# Reading a Nanobody Interface Through Single Replacements

An arginine on a target helix set the character of this site. It offered a positive charge in the middle of a largely greasy surface, so a binder had to satisfy both the charge and the grease around it. The target was diaminobutyrate-2-oxoglutarate aminotransferase from Gammaproteobacteria, possibly one domain of it, and the binder was a nanobody. All structures and binding outcomes below were computed, never measured.

Target sequence: MHTCEDLIRVFNALFLNTEATELEGGGVEPIYQPSTGAGRAHKIVFTSDYFSSGLHEVAHWCLAGKERRKQIDFGYWYNPDGRTAVQQQEFERVEVKPQAIEWFFSKSVGIKFRVSADNLQNDLGASVAFKRAVYTQTLAYIQNGLPTRAARFSEALREFYRKAPLSNENFSYSDL

Starting nanobody sequence: EVQLVESGGGLVQAGGSLRLSCVASGIDLSRLLMAWYRQPPGNERDWVATILFRVIQYADSVKGRFTVSRDNAKNTLYLQMNSLEPEDTATYYCWDFDHKIWGQGTLVTVSS

Predicted complex (target, then binder):
Amino acid sequence: MHTCEDLIRVFNALFLNTEATELEGGGVEPIYQPSTGAGRAHKIVFTSDYFSSGLHEVAHWCLAGKERRKQIDFGYWYNPDGRTAVQQQEFERVEVKPQAIEWFFSKSVGIKFRVSADNLQNDLGASVAFKRAVYTQTLAYIQNGLPTRAARFSEALREFYRKAPLSNENFSYSDL
Amino acid sequence: EVQLVESGGGLVQAGGSLRLSCVASGIDLSRLLMAWYRQPPGNERDWVATILFRVIQYADSVKGRFTVSRDNAKNTLYLQMNSLEPEDTATYYCWDFDHKIWGQGTLVTVSS
Repeated sequence: MHTCEDLIRVFNALFLNTEATELEGGGVEPIYQPSTGAGRAHKIVFTSDYFSSGLHEVAHWCLAGKERRKQIDFGYWYNPDGRTAVQQQEFERVEVKPQAIEWFFSKSVGIKFRVSADNLQNDLGASVAFKRAVYTQTLAYIQNGLPTRAARFSEALREFYRKAPLSNENFSYSDL
Repeated sequence: EVQLVESGGGLVQAGGSLRLSCVASGIDLSRLLMAWYRQPPGNERDWVATILFRVIQYADSVKGRFTVSRDNAKNTLYLQMNSLEPEDTATYYCWDFDHKIWGQGTLVTVSS
């Protein structure tokens, strides 16, 4: 039901011509590649054709500022299971807004959102503080609106997947 | 063989209207990301509009004047062009992003 090809189509329908940016699956690692010249699109590459990985990378892209989008960007800091508690705290701080946006996207397509803490080696999981921060940020986005590119993508996803507009009722802390 | 064939171009006076058609064969347009582009004489191809189901985007220069639509039963993409201006003079092409195929184009000439 949820295919990466459809996700790519929705993204490219919105942003290929207006933001000169395309979404591409099948990467070994997630990466943002700025355009190499006039007439060429910037690329958001997500990992191994996983649908939710595509949502995650688009969420980060929606928050990236104009200067950040001129640079190659590997996105998520890759440090598998080697993070200290301090490093994990910093990772979680940076991830609050992107994961709140990803939660909106997940609801817009009708899949379950899972908070990513990416700390398997220490078996720490996502902290209560991180989950509460993501939830609080999501409520703030409901009240104040998503960033412009995120709002456009969420709306297009809802139109494509035939989902109703989202409100507080669609987001429960217990689902995190 | 996958083909896109545009038609409906012609000579029209400024302020007039035309409807372009893009008939597809060998593919089913209903789930594909499709677009209209145009190439003014002596210039590069410019994006006009994109359609994926109900998700539709227009270039600023044509917004409010042009409407893209699709008839799935006829496997045909349309571009309704209203309030035409001399600057709209171009060869108009439909484009299939998935199969990377252009049609042959249809010439629209808007006279003042």

Residues were numbered straight along each chain, not by an antibody scheme. The arginine was target R9. Near it on target helices lay D6, V10, N12, A13 and L14, and a second helical patch held R152, A156, E159, F160 and Y161. Target L16, N17 and T18 sat in a loop, with E22 on a strand.

In the starting model, binder D98 in CDR3 paired with target R9, binder R31 in CDR1 paired with target D6, and binder R54 in CDR2 paired with target E159. Greasy binder side chains, among them L33, L52, F53, V55 and F97, filled in around these charges. Each design below was compared with the parent sequence, meaning the best design so far.

## D98->G

The predicted affinity of the D98->G variant, set against the parent sequence, came out far behind, so D98 stayed. This CDR3 residue had formed a salt bridge with target R9. The model gave no trustworthy placement for G98, but glycine has no side chain with which to answer a charge, and that was probably part of the loss.

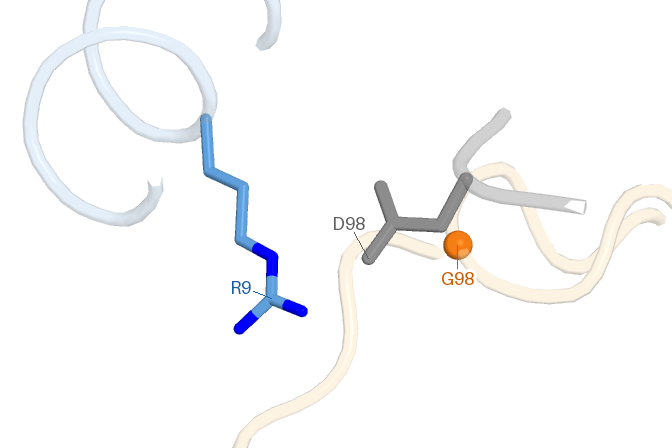
Close-up of D98->G in the binder, with target R9. The close-ups each come from a single predicted structure, whose polar contacts are dashed; some don't hold up in repeat predictions, and the text doesn't count them.

## L32->H

The L32->H variant was dropped, as it was predicted to bind the target worse than the parent sequence. L32, in CDR1, had made only slight contact with target R9, and H32 could not be placed reliably. The contacts therefore did not explain the result.

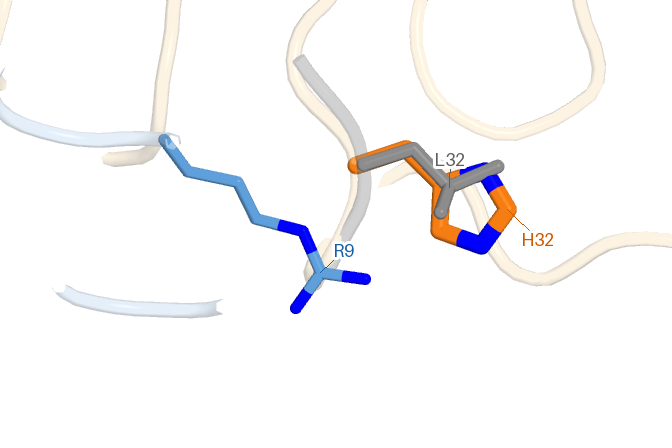
Close-up of L32->H in the binder, with target R9.

## R31->Y with F53->L

Per the model, R31->Y and F53->L together probably lowered affinity for the target, and neither was carried forward. In the parent sequence, R31 in CDR1 formed a salt bridge with target D6, while F53 in CDR2 lay against target F160. Neither new side chain had a dependable position. Tyrosine carries no positive charge to offer D6, which may have contributed, but this design alone could not separate the two replacements.

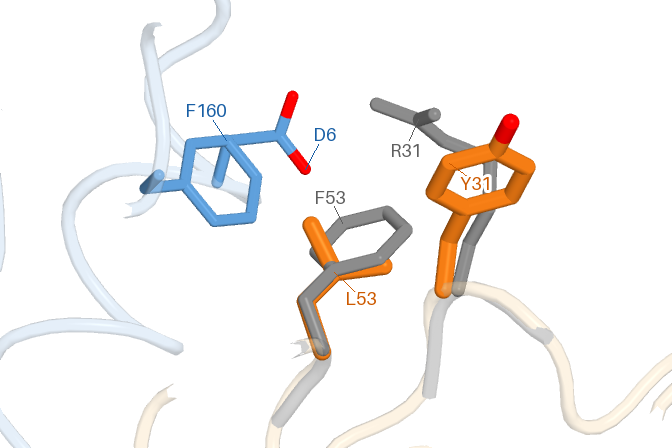
Close-up of R31->Y and F53->L in the binder, with target D6 and F160.

## T50->D with F53->W

Here is the takeaway for T50->D combined with F53->W: predicted binding deteriorated badly, and the parent sequence was kept. T50, in CDR2, had rested against target A13, and F53 against target F160. The model was unsure where either replacement went. An acidic group facing the greasy A13 would be a poor match, so T50->D was a reasonable suspect, though the design did not isolate it from the larger tryptophan.

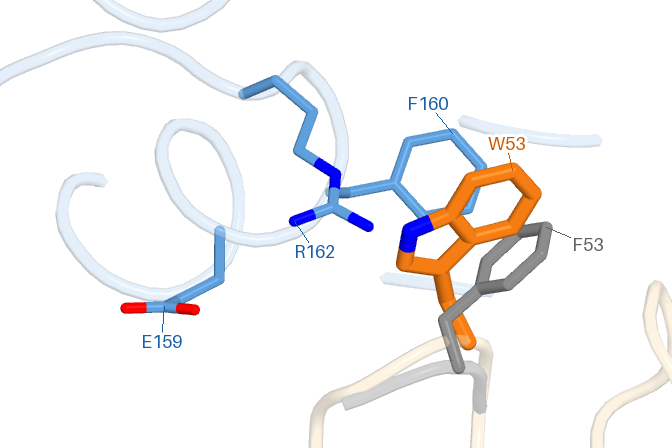
Close-up of F53->W in the binder, laid onto the earlier design's pose, with target E159, F160 and R162.

## F53->L

Versus the parent sequence, F53->L was predicted to bind about equally well, and F53 was retained. L53 still sat against target F160, as the phenylalanine had. Elsewhere, the hydrogen bond from binder Y37 to target N17 disappeared from the model. Leucine is also greasy, which probably explains why it could stand in. The result also made R31->Y the likelier source of the earlier loss when those two were paired.

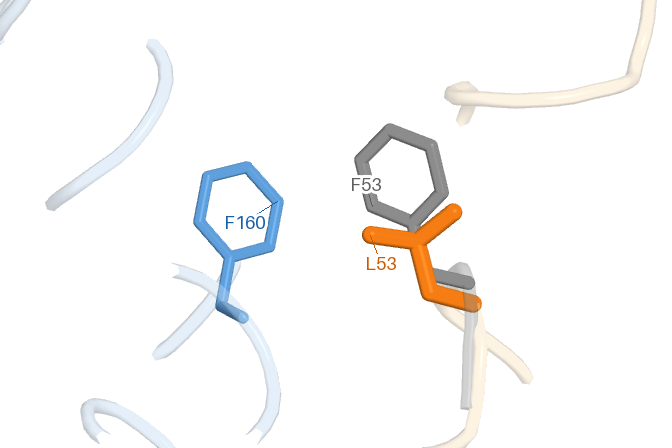
Close-up of F53->L in the binder, with target F160.

## R54->L

The predicted affinity of the R54->L variant, set against the parent sequence, came out behind, so the arginine stayed. R54, in CDR2, had formed a salt bridge with target E159 while tolerating the like charge of target R162 nearby. L54 had no reliable placement. An uncharged side chain cannot pair with E159, and this was the likely cost.

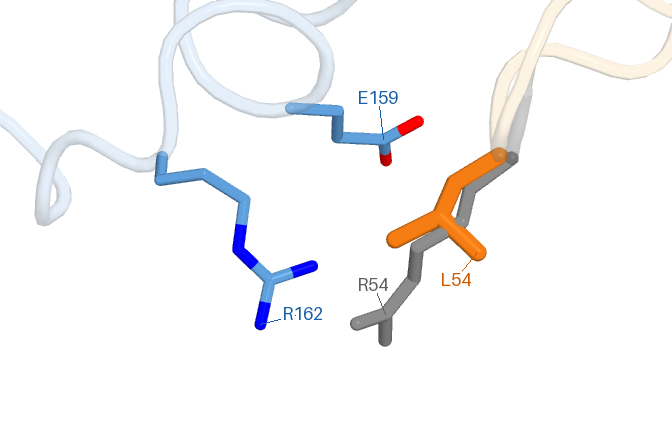
Close-up of R54->L in the binder, with target E159 and R162.

## F97->Y

The F97->Y variant was a keeper, predicted to bind the target better, and Y97 entered the parent sequence. In CDR3, F97 had packed against target L16. Y97 kept that contact and added hydrogen bonds to target N12 and E22. Binder R54 also gained a hydrogen bond to the backbone of target E159. The likely benefit was that tyrosine kept an aromatic ring for the greasy neighbor while bringing a polar group to the others.

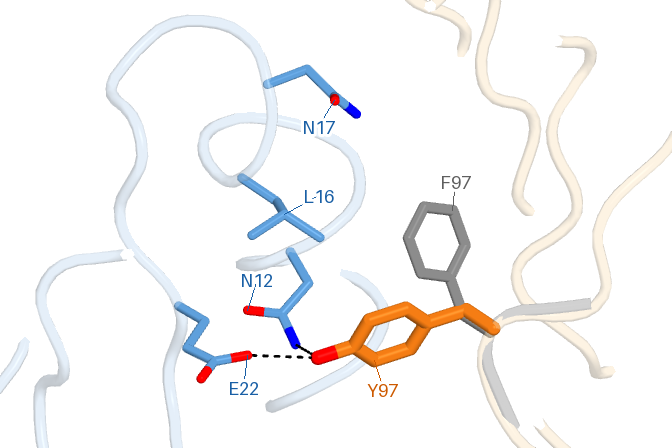
Close-up of F97->Y in the binder, with target N12, L16, N17 and E22.

## V55->I with Q57->T

Per the model, V55->I and Q57->T together probably boosted affinity for the target, and both were carried forward. Both positions are in CDR2. V55 had touched only target A156, whereas I55 also reached V10 and L14. Q57 had packed on target L14 and hydrogen-bonded to R152; T57 kept L14 but exchanged the other contact for a hydrogen bond to the backbone of A13. The hydrogen bond from binder R54 to the E159 backbone was lost. Isoleucine's extra greasy bulk may have helped, but the credit could not be divided between the two.

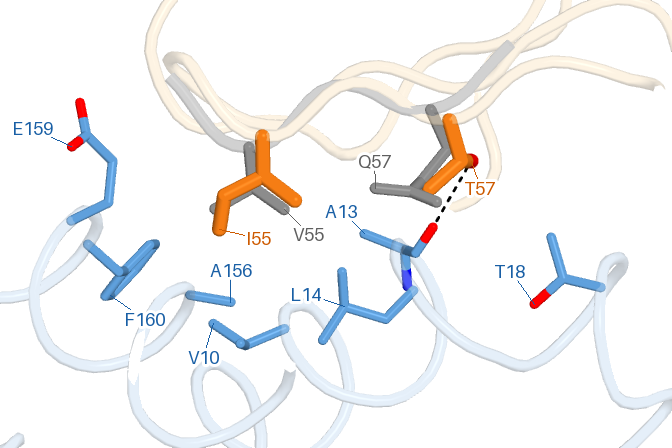
Close-up of V55->I and Q57->T in the binder, with target V10, A13, L14, T18, A156, E159 and F160.

## Y97->K

Here is the takeaway for Y97->K: predicted binding deteriorated, and Y97 remained. In this parent model, Y97 packed on target L16, and K97 did so too. The listed change was elsewhere, where binder R31 lost its salt bridge with target D6. That lost charge pair may have mattered, but the contacts at position 97 itself gave little explanation.

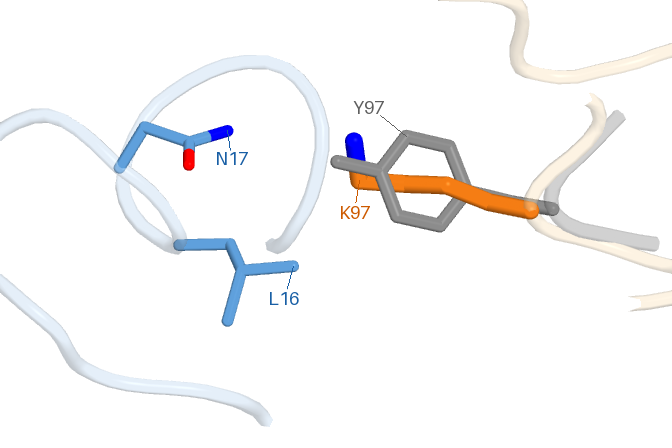
Close-up of Y97->K in the binder, with target L16 and N17.

## L52->Y

Versus the parent sequence, L52->Y was predicted to bind better, and Y52 was carried forward. L52, in CDR2, had packed on target R9, V10, A13 and F160. Y52 kept all of these except A13 and added a hydrogen bond to D6. Binder R31 gave up its salt bridge with that same D6, while binder R54 gained hydrogen bonds to the backbone of E159 and F160 and packed on R162. Tyrosine probably suited the spot because it is both aromatic and polar, facing grease and an acid at once.

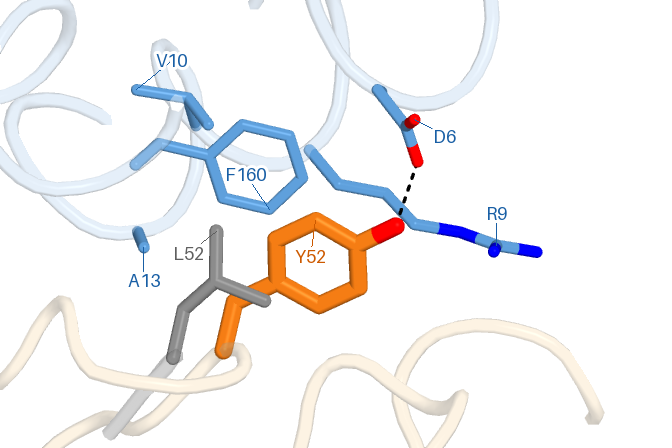
Close-up of L52->Y in the binder, with target D6, R9, V10, A13 and F160.

## Y97->N

The predicted affinity of the Y97->N variant, set against the parent sequence, came out about even, and Y97 was kept. In the new parent model, Y97 hydrogen-bonded to target N12 and E22 and packed on L16. N97 made only slight contact with L16. So much lost contact at so little predicted cost was not explained by the model, and it cautions against counting contacts as if each had a fixed value.

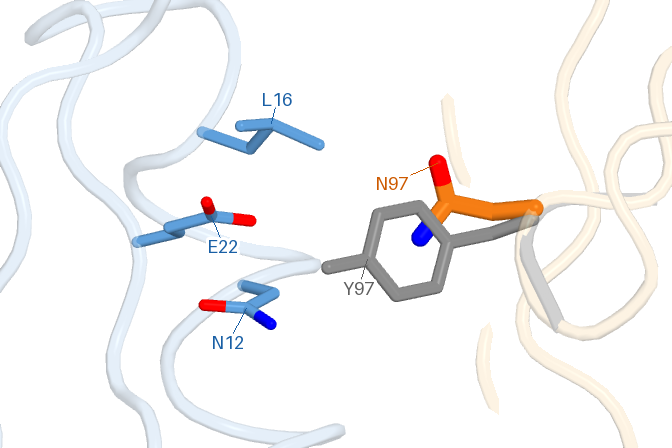
Close-up of Y97->N in the binder, with target N12, L16 and E22.

## Y97->K, in the Y52 parent

The Y97->K variant brought no clear gain and no clear loss in predicted binding, so the parent sequence stood. This was the replacement that had fared worse before Y52 was present. Here K97 packed on target L16 and formed a salt bridge with E22, in place of tyrosine's hydrogen bonds to N12 and E22. A positive charge beside an acid was a sensible substitute, which may be why the result held level this time.

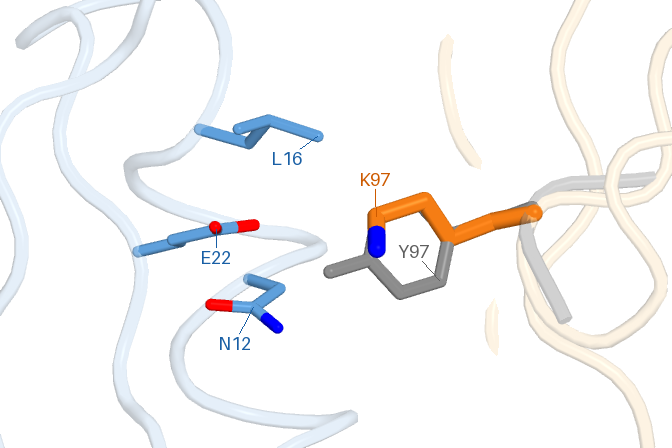
Close-up of Y97->K in the binder, with target N12, L16 and E22.

## R31->Q

Per the model, R31->Q probably did not alter affinity for the target to any clear extent, and R31 stayed. Since Y52 had arrived, R31 no longer paired with target D6 and only grazed R9; Q31 did the same. Binder Y97 lost its hydrogen bond to target N12. With the salt bridge already gone, there was probably little left at position 31 for the replacement to disturb.

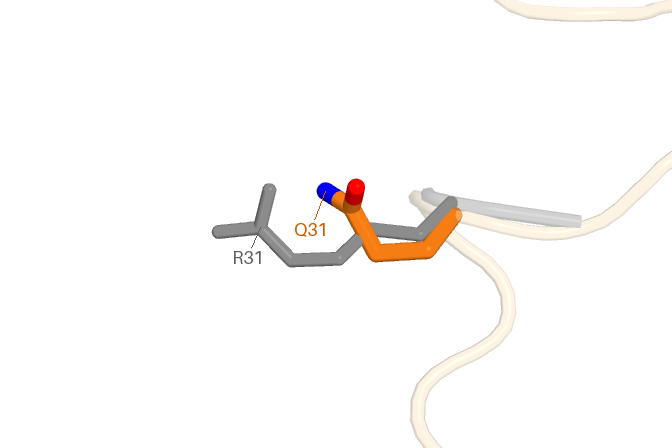
Close-up of R31->Q in the binder, with no target residue close enough to be drawn.

## I55->P

Here is the takeaway for I55->P: predicted binding deteriorated, and I55 was kept. The isoleucine had packed on target V10, L14, A156, E159 and F160, while P55 held only V10, A156 and F160. Binder T50 and Y97 gained hydrogen bonds to target N17, but Y97 lost N12, R54 lost the F160 backbone, and L33 lost its packing on R9. Proline's smaller greasy surface probably filled this patch less well.

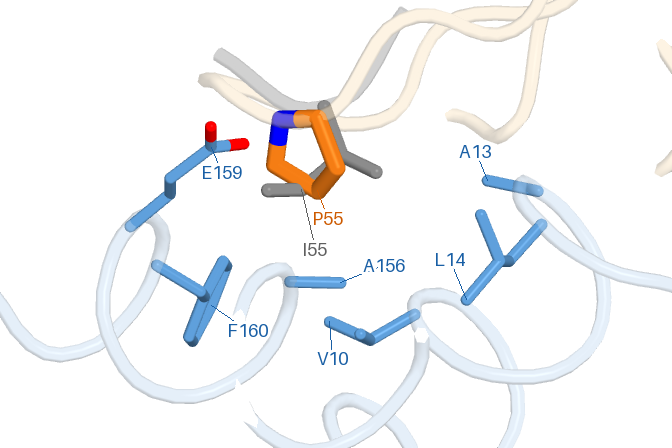
Close-up of I55->P in the binder, with target V10, A13, L14, A156, E159 and F160.

## R31->Q with T50->V

Versus the parent sequence, R31->Q and T50->V together were predicted to bind about equally well, and neither was adopted. Q31 again only grazed target R9, and V50 rested on target A13 just as T50 had. Valine is small and greasy, a plausible match for alanine.

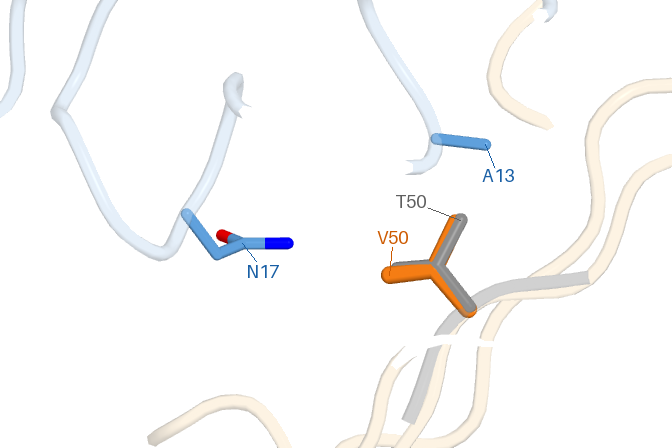
Close-up of T50->V in the binder, with target A13 and N17.

## D98->R

The predicted affinity of the D98->R variant, set against the parent sequence, came out about even, and D98 stayed. The aspartate's salt bridge with target R9 was replaced by one from R98 to target E5, with R98 now near the like charge of R9. Binder T50 and Y97 gained hydrogen bonds to target N17, while Y97 lost those to N12 and E22. The new charge pair may have offset the lost one.

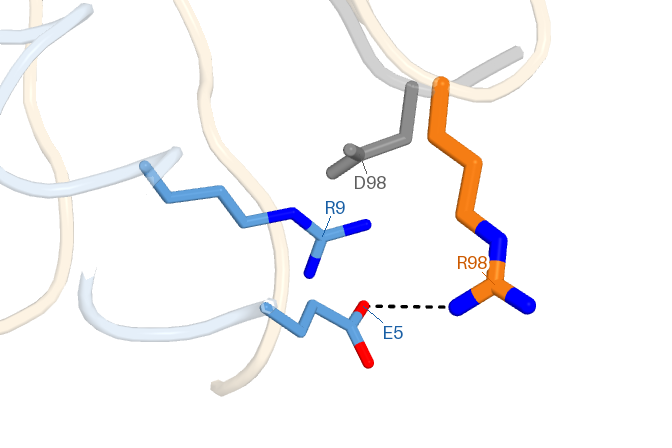
Close-up of D98->R in the binder, with target E5 and R9.

## Y52->W with D98->Q

The Y52->W and D98->Q variant was dropped, as it was predicted to bind the target far worse. W52 still packed on target R9, V10 and F160 but lost the hydrogen bond to D6. Q98 kept a hydrogen bond to R9 in place of the salt bridge. Binder R54 also lost its contacts with the F160 backbone and R162, and L33 its packing on R9, while T50 gained a hydrogen bond to N17. The missing polar contact with D6 may have contributed, but the two replacements could not be separated.

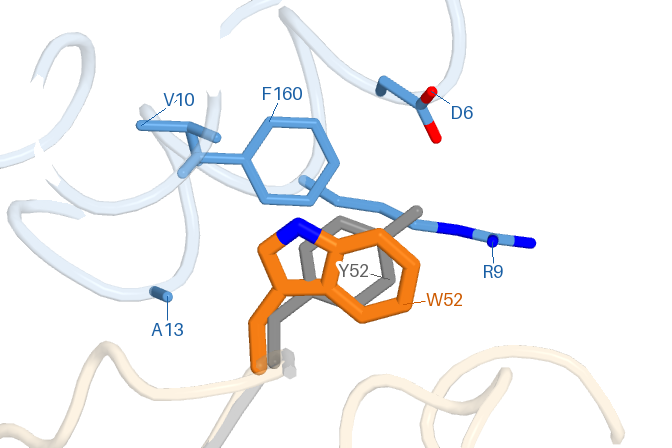
Close-up of Y52->W in the binder, with target D6, R9, V10, A13 and F160.

## The best design

The best design was the parent sequence that already stood before D98->R and Y52->W with D98->Q were tried. It carried F97->Y, V55->I, Q57->T and L52->Y, and was predicted to bind far better than the starting nanobody.

Final nanobody sequence: EVQLVESGGGLVQAGGSLRLSCVASGIDLSRLLMAWYRQPPGNERDWVATIYFRIITYADSVKGRFTVSRDNAKNTLYLQMNSLEPEDTATYYCWDYDHKIWGQGTLVTVSS

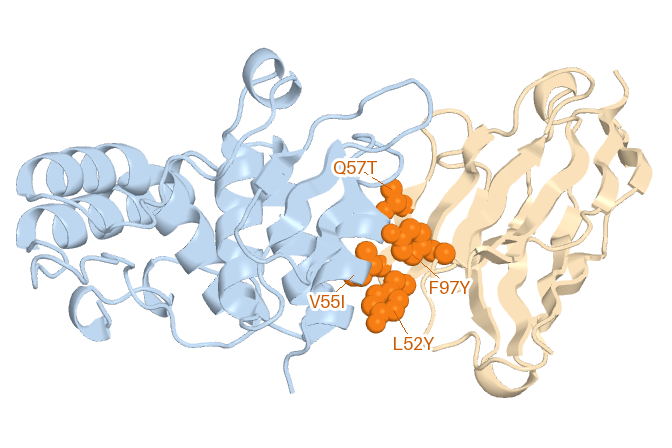
The whole final complex, with the target in pale blue, the binder in pale orange, and the side chains that differ from the start as orange spheres.

## What this target wants from a binder

The predictions favored a CDR2 that mixes grease with well-placed polarity. Position 52 did best with tyrosine, which packed near target R9, V10 and F160 while reaching D6. Position 55 favored a full greasy side chain, and proline there is best avoided. Threonine at 57 came in alongside I55, so its own share is unknown. Position 53 needs a greasy residue against F160, and leucine served about as well as phenylalanine. Position 54 favored arginine, opposite E159, over an uncharged leucine. Position 50 should probably stay small and uncharged: valine was tolerated alongside R31->Q, while aspartate appeared only in a poor pair.

In CDR3, position 98 should not be glycine. Aspartate suits R9, yet arginine held level by pairing with E5, so the salt bridge to R9 was not strictly required. Position 97 gained from tyrosine over phenylalanine early on, but asparagine and lysine later matched it, so its value seems to depend on the surrounding sequence.

In CDR1, a positive charge at 31 seemed useful only until Y52 took over D6, and leucine at 32 was favored over histidine for reasons the contacts did not show. Binder L33, Y37 and W47 also touched the target in the final model, but they were never varied, so their importance remains untested.